Biochemist: What are we starting from?

Structural biologist: The target is a virulence factor domain-containing protein from a Chloroflexota bacterium, possibly just one domain of it. The binder is a nanobody, numbered sequentially along its chain. Every structure and binding effect here is a computed best guess, not a measurement.

Biochemist: Here is the target: MTTYQMLTWHGIPTGVKAKDEHGEARQNLPIRFQAAVDAVATAVGHTETTAYLAGWQWSEPAERDGSAEEVARAVADELVAEYSPERIKALRHEIEQRLRVDADH

And the starting nanobody: QVQLQESGGGLVQAGGSLRLSCAASGTTLRLSTVGWYRQAPGKERELVAGIFFRRLTVYADSVKGRFTISRDNAKNTVYLQMNSLKPEDTAVYYCAVAEDALSPPDEDDFYWGQGTQVTVSS

Predicted starting complex, target first:
Amino acid sequence: MTTYQMLTWHGIPTGVKAKDEHGEARQNLPIRFQAAVDAVATAVGHTETTAYLAGWQWSEPAERDGSAEEVARAVADELVAEYSPERIKALRHEIEQRLRVDADH
Amino acid sequence: QVQLQESGGGLVQAGGSLRLSCAASGTTLRLSTVGWYRQAPGKERELVAGIFFRRLTVYADSVKGRFTISRDNAKNTVYLQMNSLKPEDTAVYYCAVAEDALSPPDEDDFYWGQGTQVTVSS
């Protein structure tokens, strides 16, 4: 039995961490996900350390059969499929609107 | 094995400048999250400036506009240019590297340098 968590920045996923009885495995998502985080953080001005770090969140732990490495990879693949480039673009817009209220003057 | 060597600290008068360097071996900084933390006596260690993953730079409000973090990938070295130094900048400054972390930096996942003392006198 393996537990896993997803890492997100304001809902943009960037990685998966999984643990089993033998240890921990991590799987980073493709670079386009971190690029989206960078773009939003820059656009909304969340480049001060406290504001930037506050955006990161680990999901509630969940369970799945498999080794830690197998589970981390499988969950990461599912996230990549779920978060198409179009969905990431829409998500970026949504986050920017929610966080950039002050910047719209 | 990742190793970090800081240099460039010292004693400086208020208003002065210092440039800290952190040379890395055993990892490629181009692909890493890197940062400078500081710890003043009696205080918790705090992130001062960071380069997250590729290009995103973040700064603590207390140093924004005065400090600049940069990375020279050819030399596998990260820098902290500190201008307009104030006595409250007095601290031990640490270089930190997180190879696999895309974020947030979990301090248990970091490789740390030994630290370099910066002392700013009035």
């Amino acid at each position: 039995m393996t537990t896993y968590q997803m890492l997100t920045w304001h809902g943009i996923p960037t990685g998966v961490k999984a643990k089993d009885e033998h240890g921990e495995a991590r799987q980073n998502l493709p670079i386009r996900f971190q690029a989206a985080v960078d773009a939003v953080a820059t656009a909304v001005g969340h480049t001060e350390t406290t504001a930037y770090l506050a955006g990161w969140q680990w999901s509630e732990p969940a369970e799945r059969d498999g080794s830690a490495e197998e589970v981390a990879r499988a969950v990461a693949d599912e996230l990549v499929a779920e978060y198409s480039p179009e969905r990431i673009k829409a998500l970026r817009h949504e986050i920017e609107q929610r966080l950039r209220v002050d910047a719209d003057h | 094995q990742v190793q970090l060597q800081e240099s460039g600290g010292g004693l400086v008068q208020a208003g002065g400048s210092l440039r800290l360097s952190c040379a890395a071996s055993g990892t490629t900084l181009r692909l890493s999250t890197v940062g400078w933390y500081r710890q003043a006596p009696g205080k918790e260690r705090e992130l001062v400036a960071g380069i997250f993953f590729r290009r995103l730079t973040v700064y603590a409000d207390s140093v924004k506009g005065r400090f600049t973090i940069s990375r020279d990938n050819a030399k596998n070295t990260v820098y902290l240019q500190m201008n307009s130094l104030k006595p409250e900048d007095t601290a031990v400054y640490y270089c930190a590297v997180a190879e696999d972390a895309l974020s947030p930096p979990d301090e248990d996942d970091f490789y740390w340098g030994q630290g370099t003392q910066v002392t700013v006198s009035s």

How does it sit?

Structural biologist: Its CDR2 loop lies against the target's helices. Binder Phe52, Leu56 and Val58 gather around target Tyr52, while binder Phe53 and Arg54 touch target Ile31. CDR3 reaches the strands, where binder Asp109 forms a salt bridge with target Arg26.

Biochemist: We take that as the template. What happens in the first round, with Arg54 to Lys and Leu56 to Tyr in CDR2?

Structural biologist: Predicted binding is much weaker. The arginine lay against target Ile31, and the leucine against target Asp38 and Tyr52. The variant has no reliable placement, so neither change can be singled out.

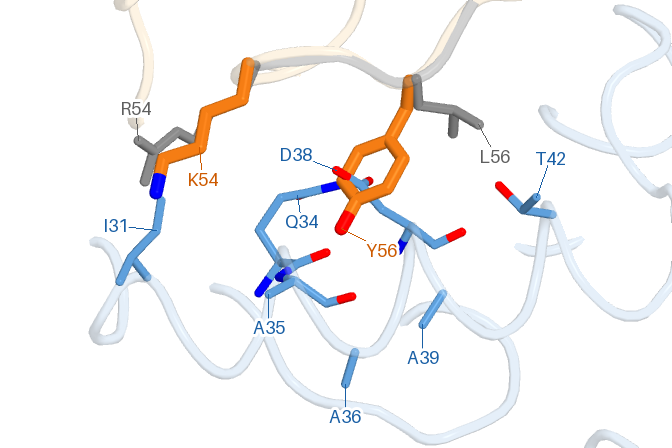
Arg54 to Lys and Leu56 to Tyr, overlaid on the earlier pose near target Ile31 and Asp38, with old side chains gray, new ones orange and target residues blue. Here and below, any dashes link polar atoms that lie close in one sampled model; a bond that most other predictions lack is treated as absent in the text.

Biochemist: What about Phe52 to Tyr in CDR2, with Leu102 to Val in CDR3?

Structural biologist: The modelled interaction gets weaker. The originals touched target Tyr52 and Asn28, respectively. One gains a hydroxyl and the other shortens, but the pose is too uncertain to explain the result.

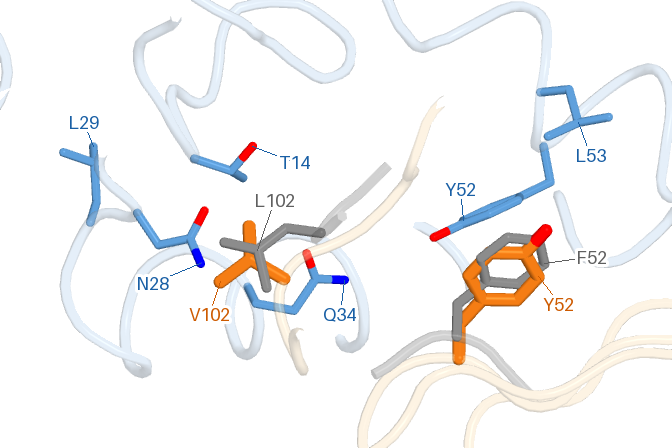
Phe52 to Tyr and Leu102 to Val, with target Tyr52 and Asn28.

Biochemist: And Asp109 to Tyr?

Structural biologist: That is predicted to strengthen binding, and it becomes the template. The salt bridge goes, but the tyrosine rests against target Arg26 and hydrogen-bonds to target Glu24. A neutral, polar ring plausibly suits these oppositely charged neighbors better than an acid does. Binder Pro105 also picks up target Trp56.

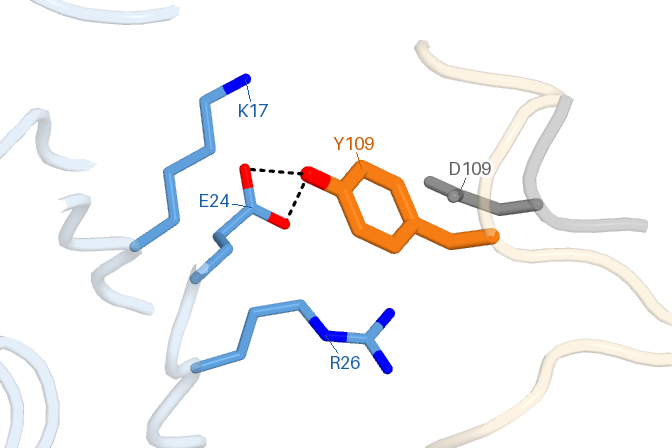
Asp109 to Tyr, with target Glu24 and Arg26.

Biochemist: Staying in CDR3, how does Asp100 to Gly fare?

Structural biologist: Predicted binding is weaker. In the template, this aspartate pairs with target Arg26 and touches target Asn28. Glycine only grazes Asn28, so the lost charge pair is a likely cause.

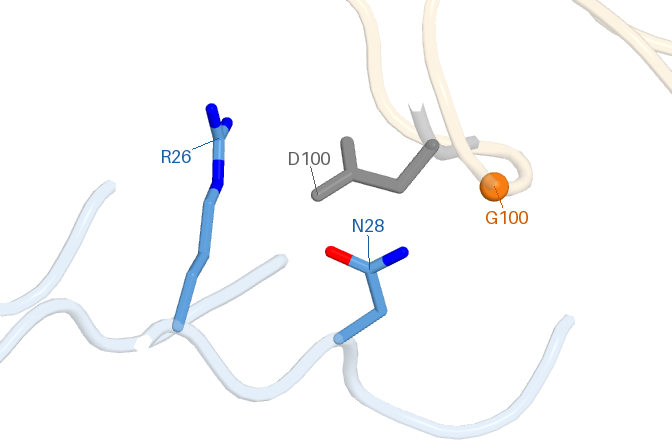
Asp100 to Gly, with target Arg26 and Asn28.

Biochemist: What does Phe52 to Leu do?

Structural biologist: It weakens the modelled interaction. Leucine still meets target Tyr52, but binder Phe53 loses target Ala35 and binder Leu56 loses target Tyr52. It may support the surrounding loop less well.

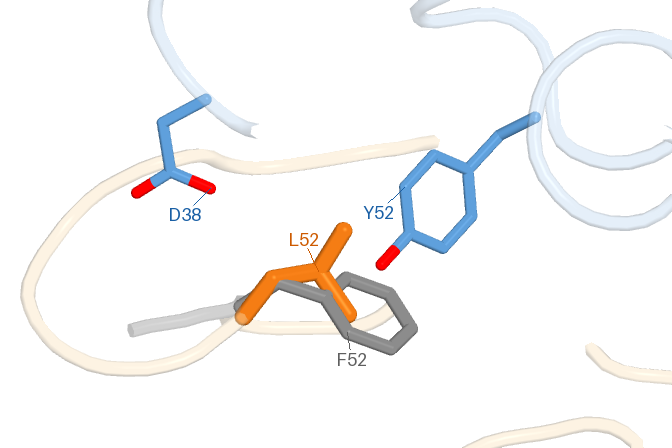
Phe52 to Leu, with target Asp38 and Tyr52.

Biochemist: Next is Leu56 to Phe, with Tyr109 back to Asp.

Structural biologist: Together they are predicted to weaken binding greatly, and no dependable pose emerges. The reversal gives up the tyrosine's favorable contacts with target Glu24 and Arg26. The phenylalanine may also crowd target Asp38 and Tyr52, but its share is unclear.

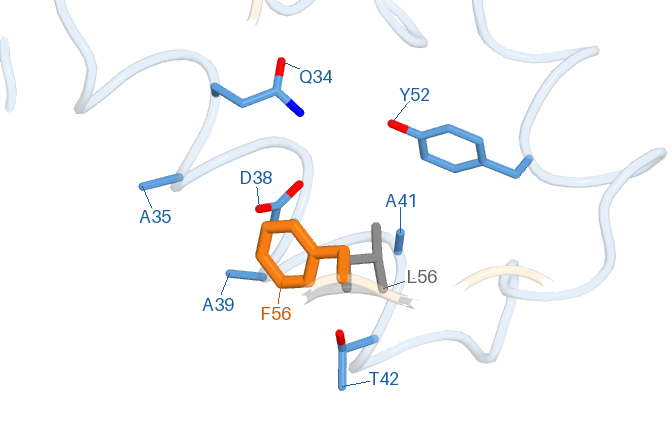
Leu56 to Phe, overlaid on the earlier pose near target Asp38 and Tyr52.

Biochemist: Suppose Phe52 and Tyr109 both go to Met?

Structural biologist: The modelled interaction gets far weaker. The methionines keep contact with target Tyr52 and Arg26, respectively, but the hydrogen bond to target Glu24 disappears. Binder Asp100 also trades its salt bridge for a hydrogen bond to target Asn28. Flexible chains may hold these sites less well, though either change could dominate.

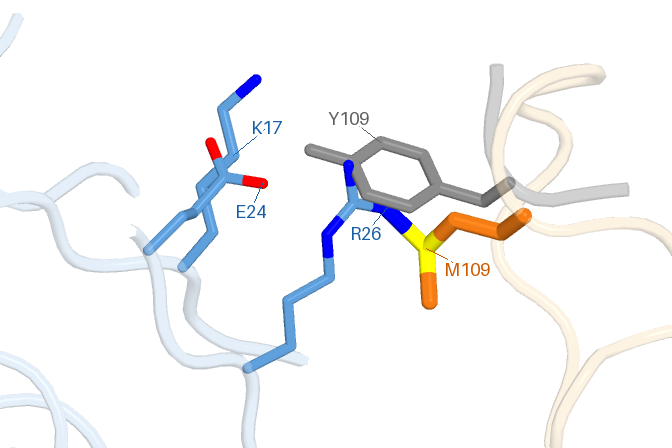
Tyr109 to Met, with target Glu24 and Arg26.

Biochemist: And Leu56 to Ile alone?

Structural biologist: Predicted binding is much weaker. Isoleucine keeps target Asp38 and Tyr52 and even adds Thr47. However, the binder's framework Leu47 loses target Thr49 and Leu53, and binder Phe53 loses target Ala35. Branching nearer the backbone may shift how the nanobody sits, suggesting that shape matters here beyond hydrophobicity.

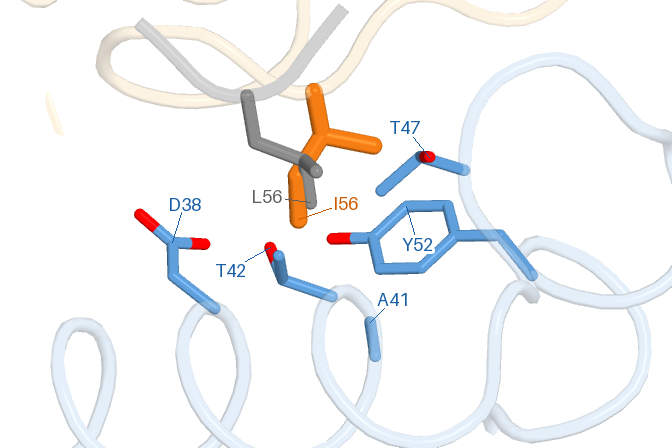
Leu56 to Ile, with target Asp38, Thr47 and Tyr52.

Biochemist: What comes of Asp106 to Gly in CDR3?

Structural biologist: It is predicted to weaken binding sharply. The aspartate formed a salt bridge with target Lys17, whereas glycine makes no lasting contact. Binder Pro105 also leaves target Trp56, so the loop may lose both an anchor and some rigidity.

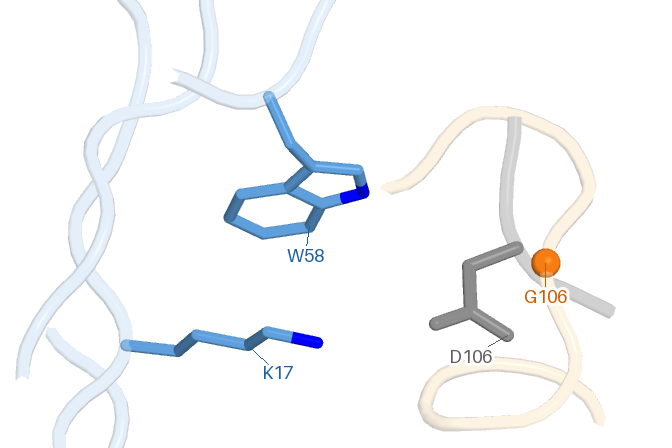
Asp106 to Gly, with target Lys17 and Trp58.

Biochemist: How about Leu56 and Leu102 both to Ser?

Structural biologist: Predicted binding becomes far weaker. In the template, Leu56 covers target Asp38 and Tyr52, and Leu102 covers target Leu7 and Asn28. Small, polar serines probably bury less surface, but there is no trustworthy pose to check.

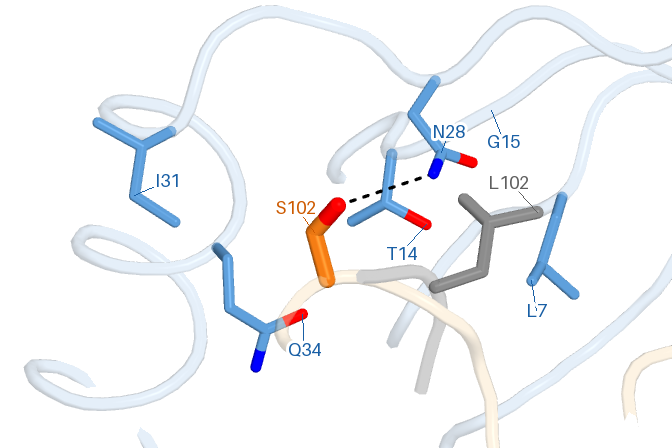
Leu102 to Ser, with target Leu7 and Asn28.

Biochemist: Then Ala101 to Val with Tyr109 to Leu, both in CDR3?

Structural biologist: The modelled interaction gets weaker. Alanine only brushed target Asn28 and Gln34, and valine brushes just Gln34. Leucine stays against target Arg26 but cannot hydrogen-bond to target Glu24. That loss may contribute, although the pair doesn't isolate it.

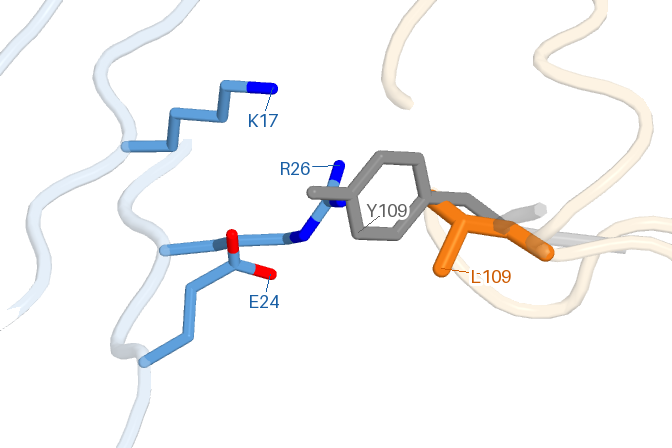
Tyr109 to Leu, with target Glu24 and Arg26.

Biochemist: What if Phe52 and Leu56 both become Tyr?

Structural biologist: Predicted binding is much weaker, with no convincing placement. Both originals touched target Tyr52, so two bulkier side chains might crowd it, though there are no new contacts to confirm that.

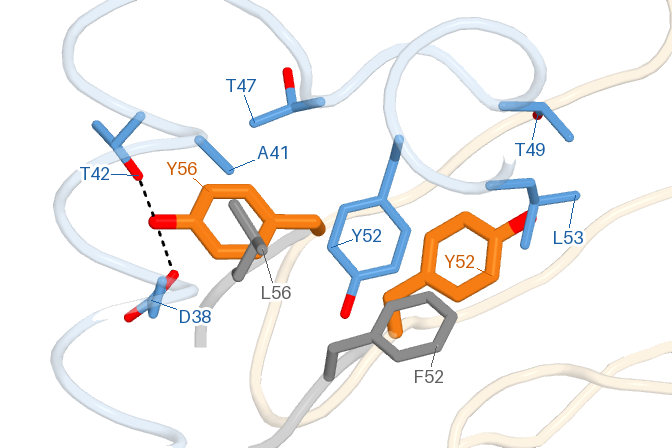
Phe52 to Tyr and Leu56 to Tyr, with target Asp38 and Tyr52.

Biochemist: And Asp100 to Tyr?

Structural biologist: That is predicted to weaken binding. The ring keeps contact with target Asn28, and binder Glu99 gains a hydrogen bond to it, but the salt bridge to target Arg26 is gone. As with glycine, binder Phe53 also loses target Asp38. Small and large replacements both fare worse, which points to the charge.

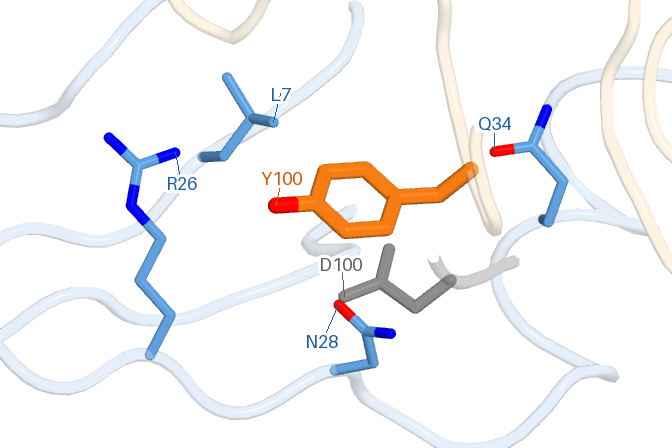
Asp100 to Tyr, with the old binder overlaid on the new pose near target Arg26 and Asn28.

Biochemist: How does Tyr109 to Phe compare?

Structural biologist: Predicted binding is weaker. The ring still lies against target Arg26, and binder Leu102 gains target Ile31, but the bond to target Glu24 is lost. Only the hydroxyl differs, so that bond probably matters, consistent with the methionine and leucine rounds.

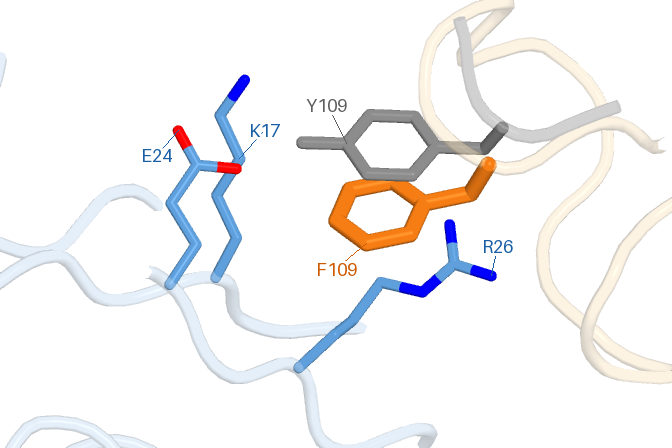
Tyr109 to Phe, with target Glu24 and Arg26.

Biochemist: What about Phe52 to Arg with Val58 to Ile?

Structural biologist: The modelled interaction gets stronger, and this becomes the template. Like phenylalanine, arginine lies against target Tyr52, but it adds hydrogen bonds to that residue and target Gln34, plus a salt bridge with target Asp38. Ile58 keeps target Thr49 and Tyr52 but drops Thr47, and binder Leu56 loses target Tyr52. The polar network is a plausible cause, as no earlier replacement at 52 offered a positive charge, but neither change appears alone.

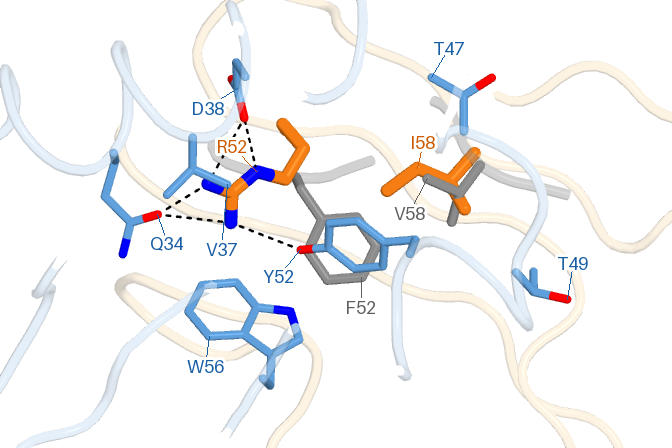
Phe52 to Arg and Val58 to Ile, with target Gln34, Asp38, Thr49 and Tyr52.

Biochemist: And Arg54 to Thr with Pro105 to Ile?

Structural biologist: Predicted binding is stronger, and both are carried forward. Arg54 was resting on target Ala35, whereas threonine hydrogen-bonds to target Asp38. Pro105 had no persistent contact in this template, while isoleucine meets the hydrophobic target Leu53 and Trp56. Binder Leu56 also regains target Tyr52. Either change, or both, could account for the gain.

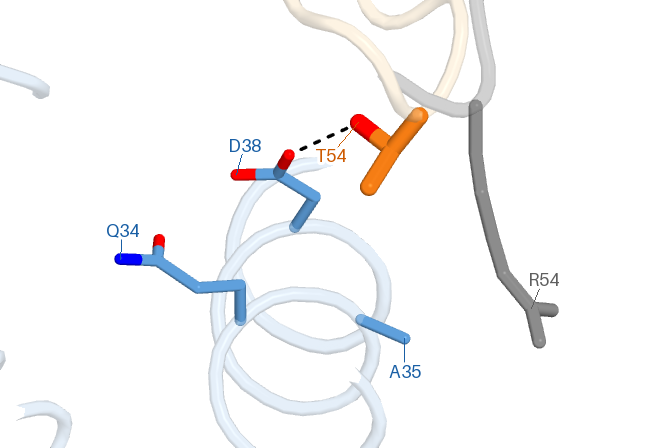
Arg54 to Thr, with target Gln34, Ala35 and Asp38.

Biochemist: Which design is best overall?

Structural biologist: That last one: QVQLQESGGGLVQAGGSLRLSCAASGTTLRLSTVGWYRQAPGKERELVAGIRFTRLTIYADSVKGRFTISRDNAKNTVYLQMNSLKPEDTAVYYCAVAEDALSPIDEDYFYWGQGTQVTVSS

It differs from the start by Arg52, Thr54, Ile58, Ile105 and Tyr109. Its predicted binding is much stronger, with moderate confidence in the interface.

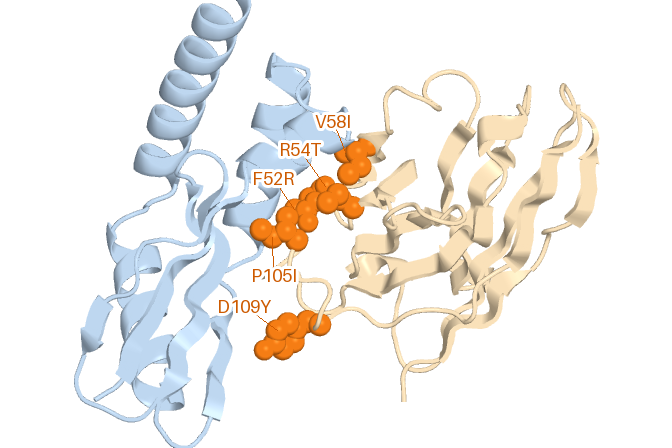
The final complex, with the target pale blue, the binder pale orange and the changed side chains as orange spheres.

Biochemist: So what does this target want from a binder?

Structural biologist: On the helices, the predictions favor polar partners for target Gln34 and Asp38, supplied by binder Arg52 and Thr54. They favor hydrophobic cover too: binder Leu56 and Ile58 on target Tyr52, and binder Ile105 on target Leu53 and Trp56. The changes at 52, 54, 58 and 105 were accepted in pairs, so their individual value is uncertain.

On the strands, they favor tyrosine at binder 109, with its ring on target Arg26 and its hydroxyl available to target Glu24. They also favor acids at binder 100 and 106, both paired with target Arg26 in the final model. They disfavor removing those acids or that hydroxyl, and replacing binder Leu56, where even isoleucine is predicted to be very costly.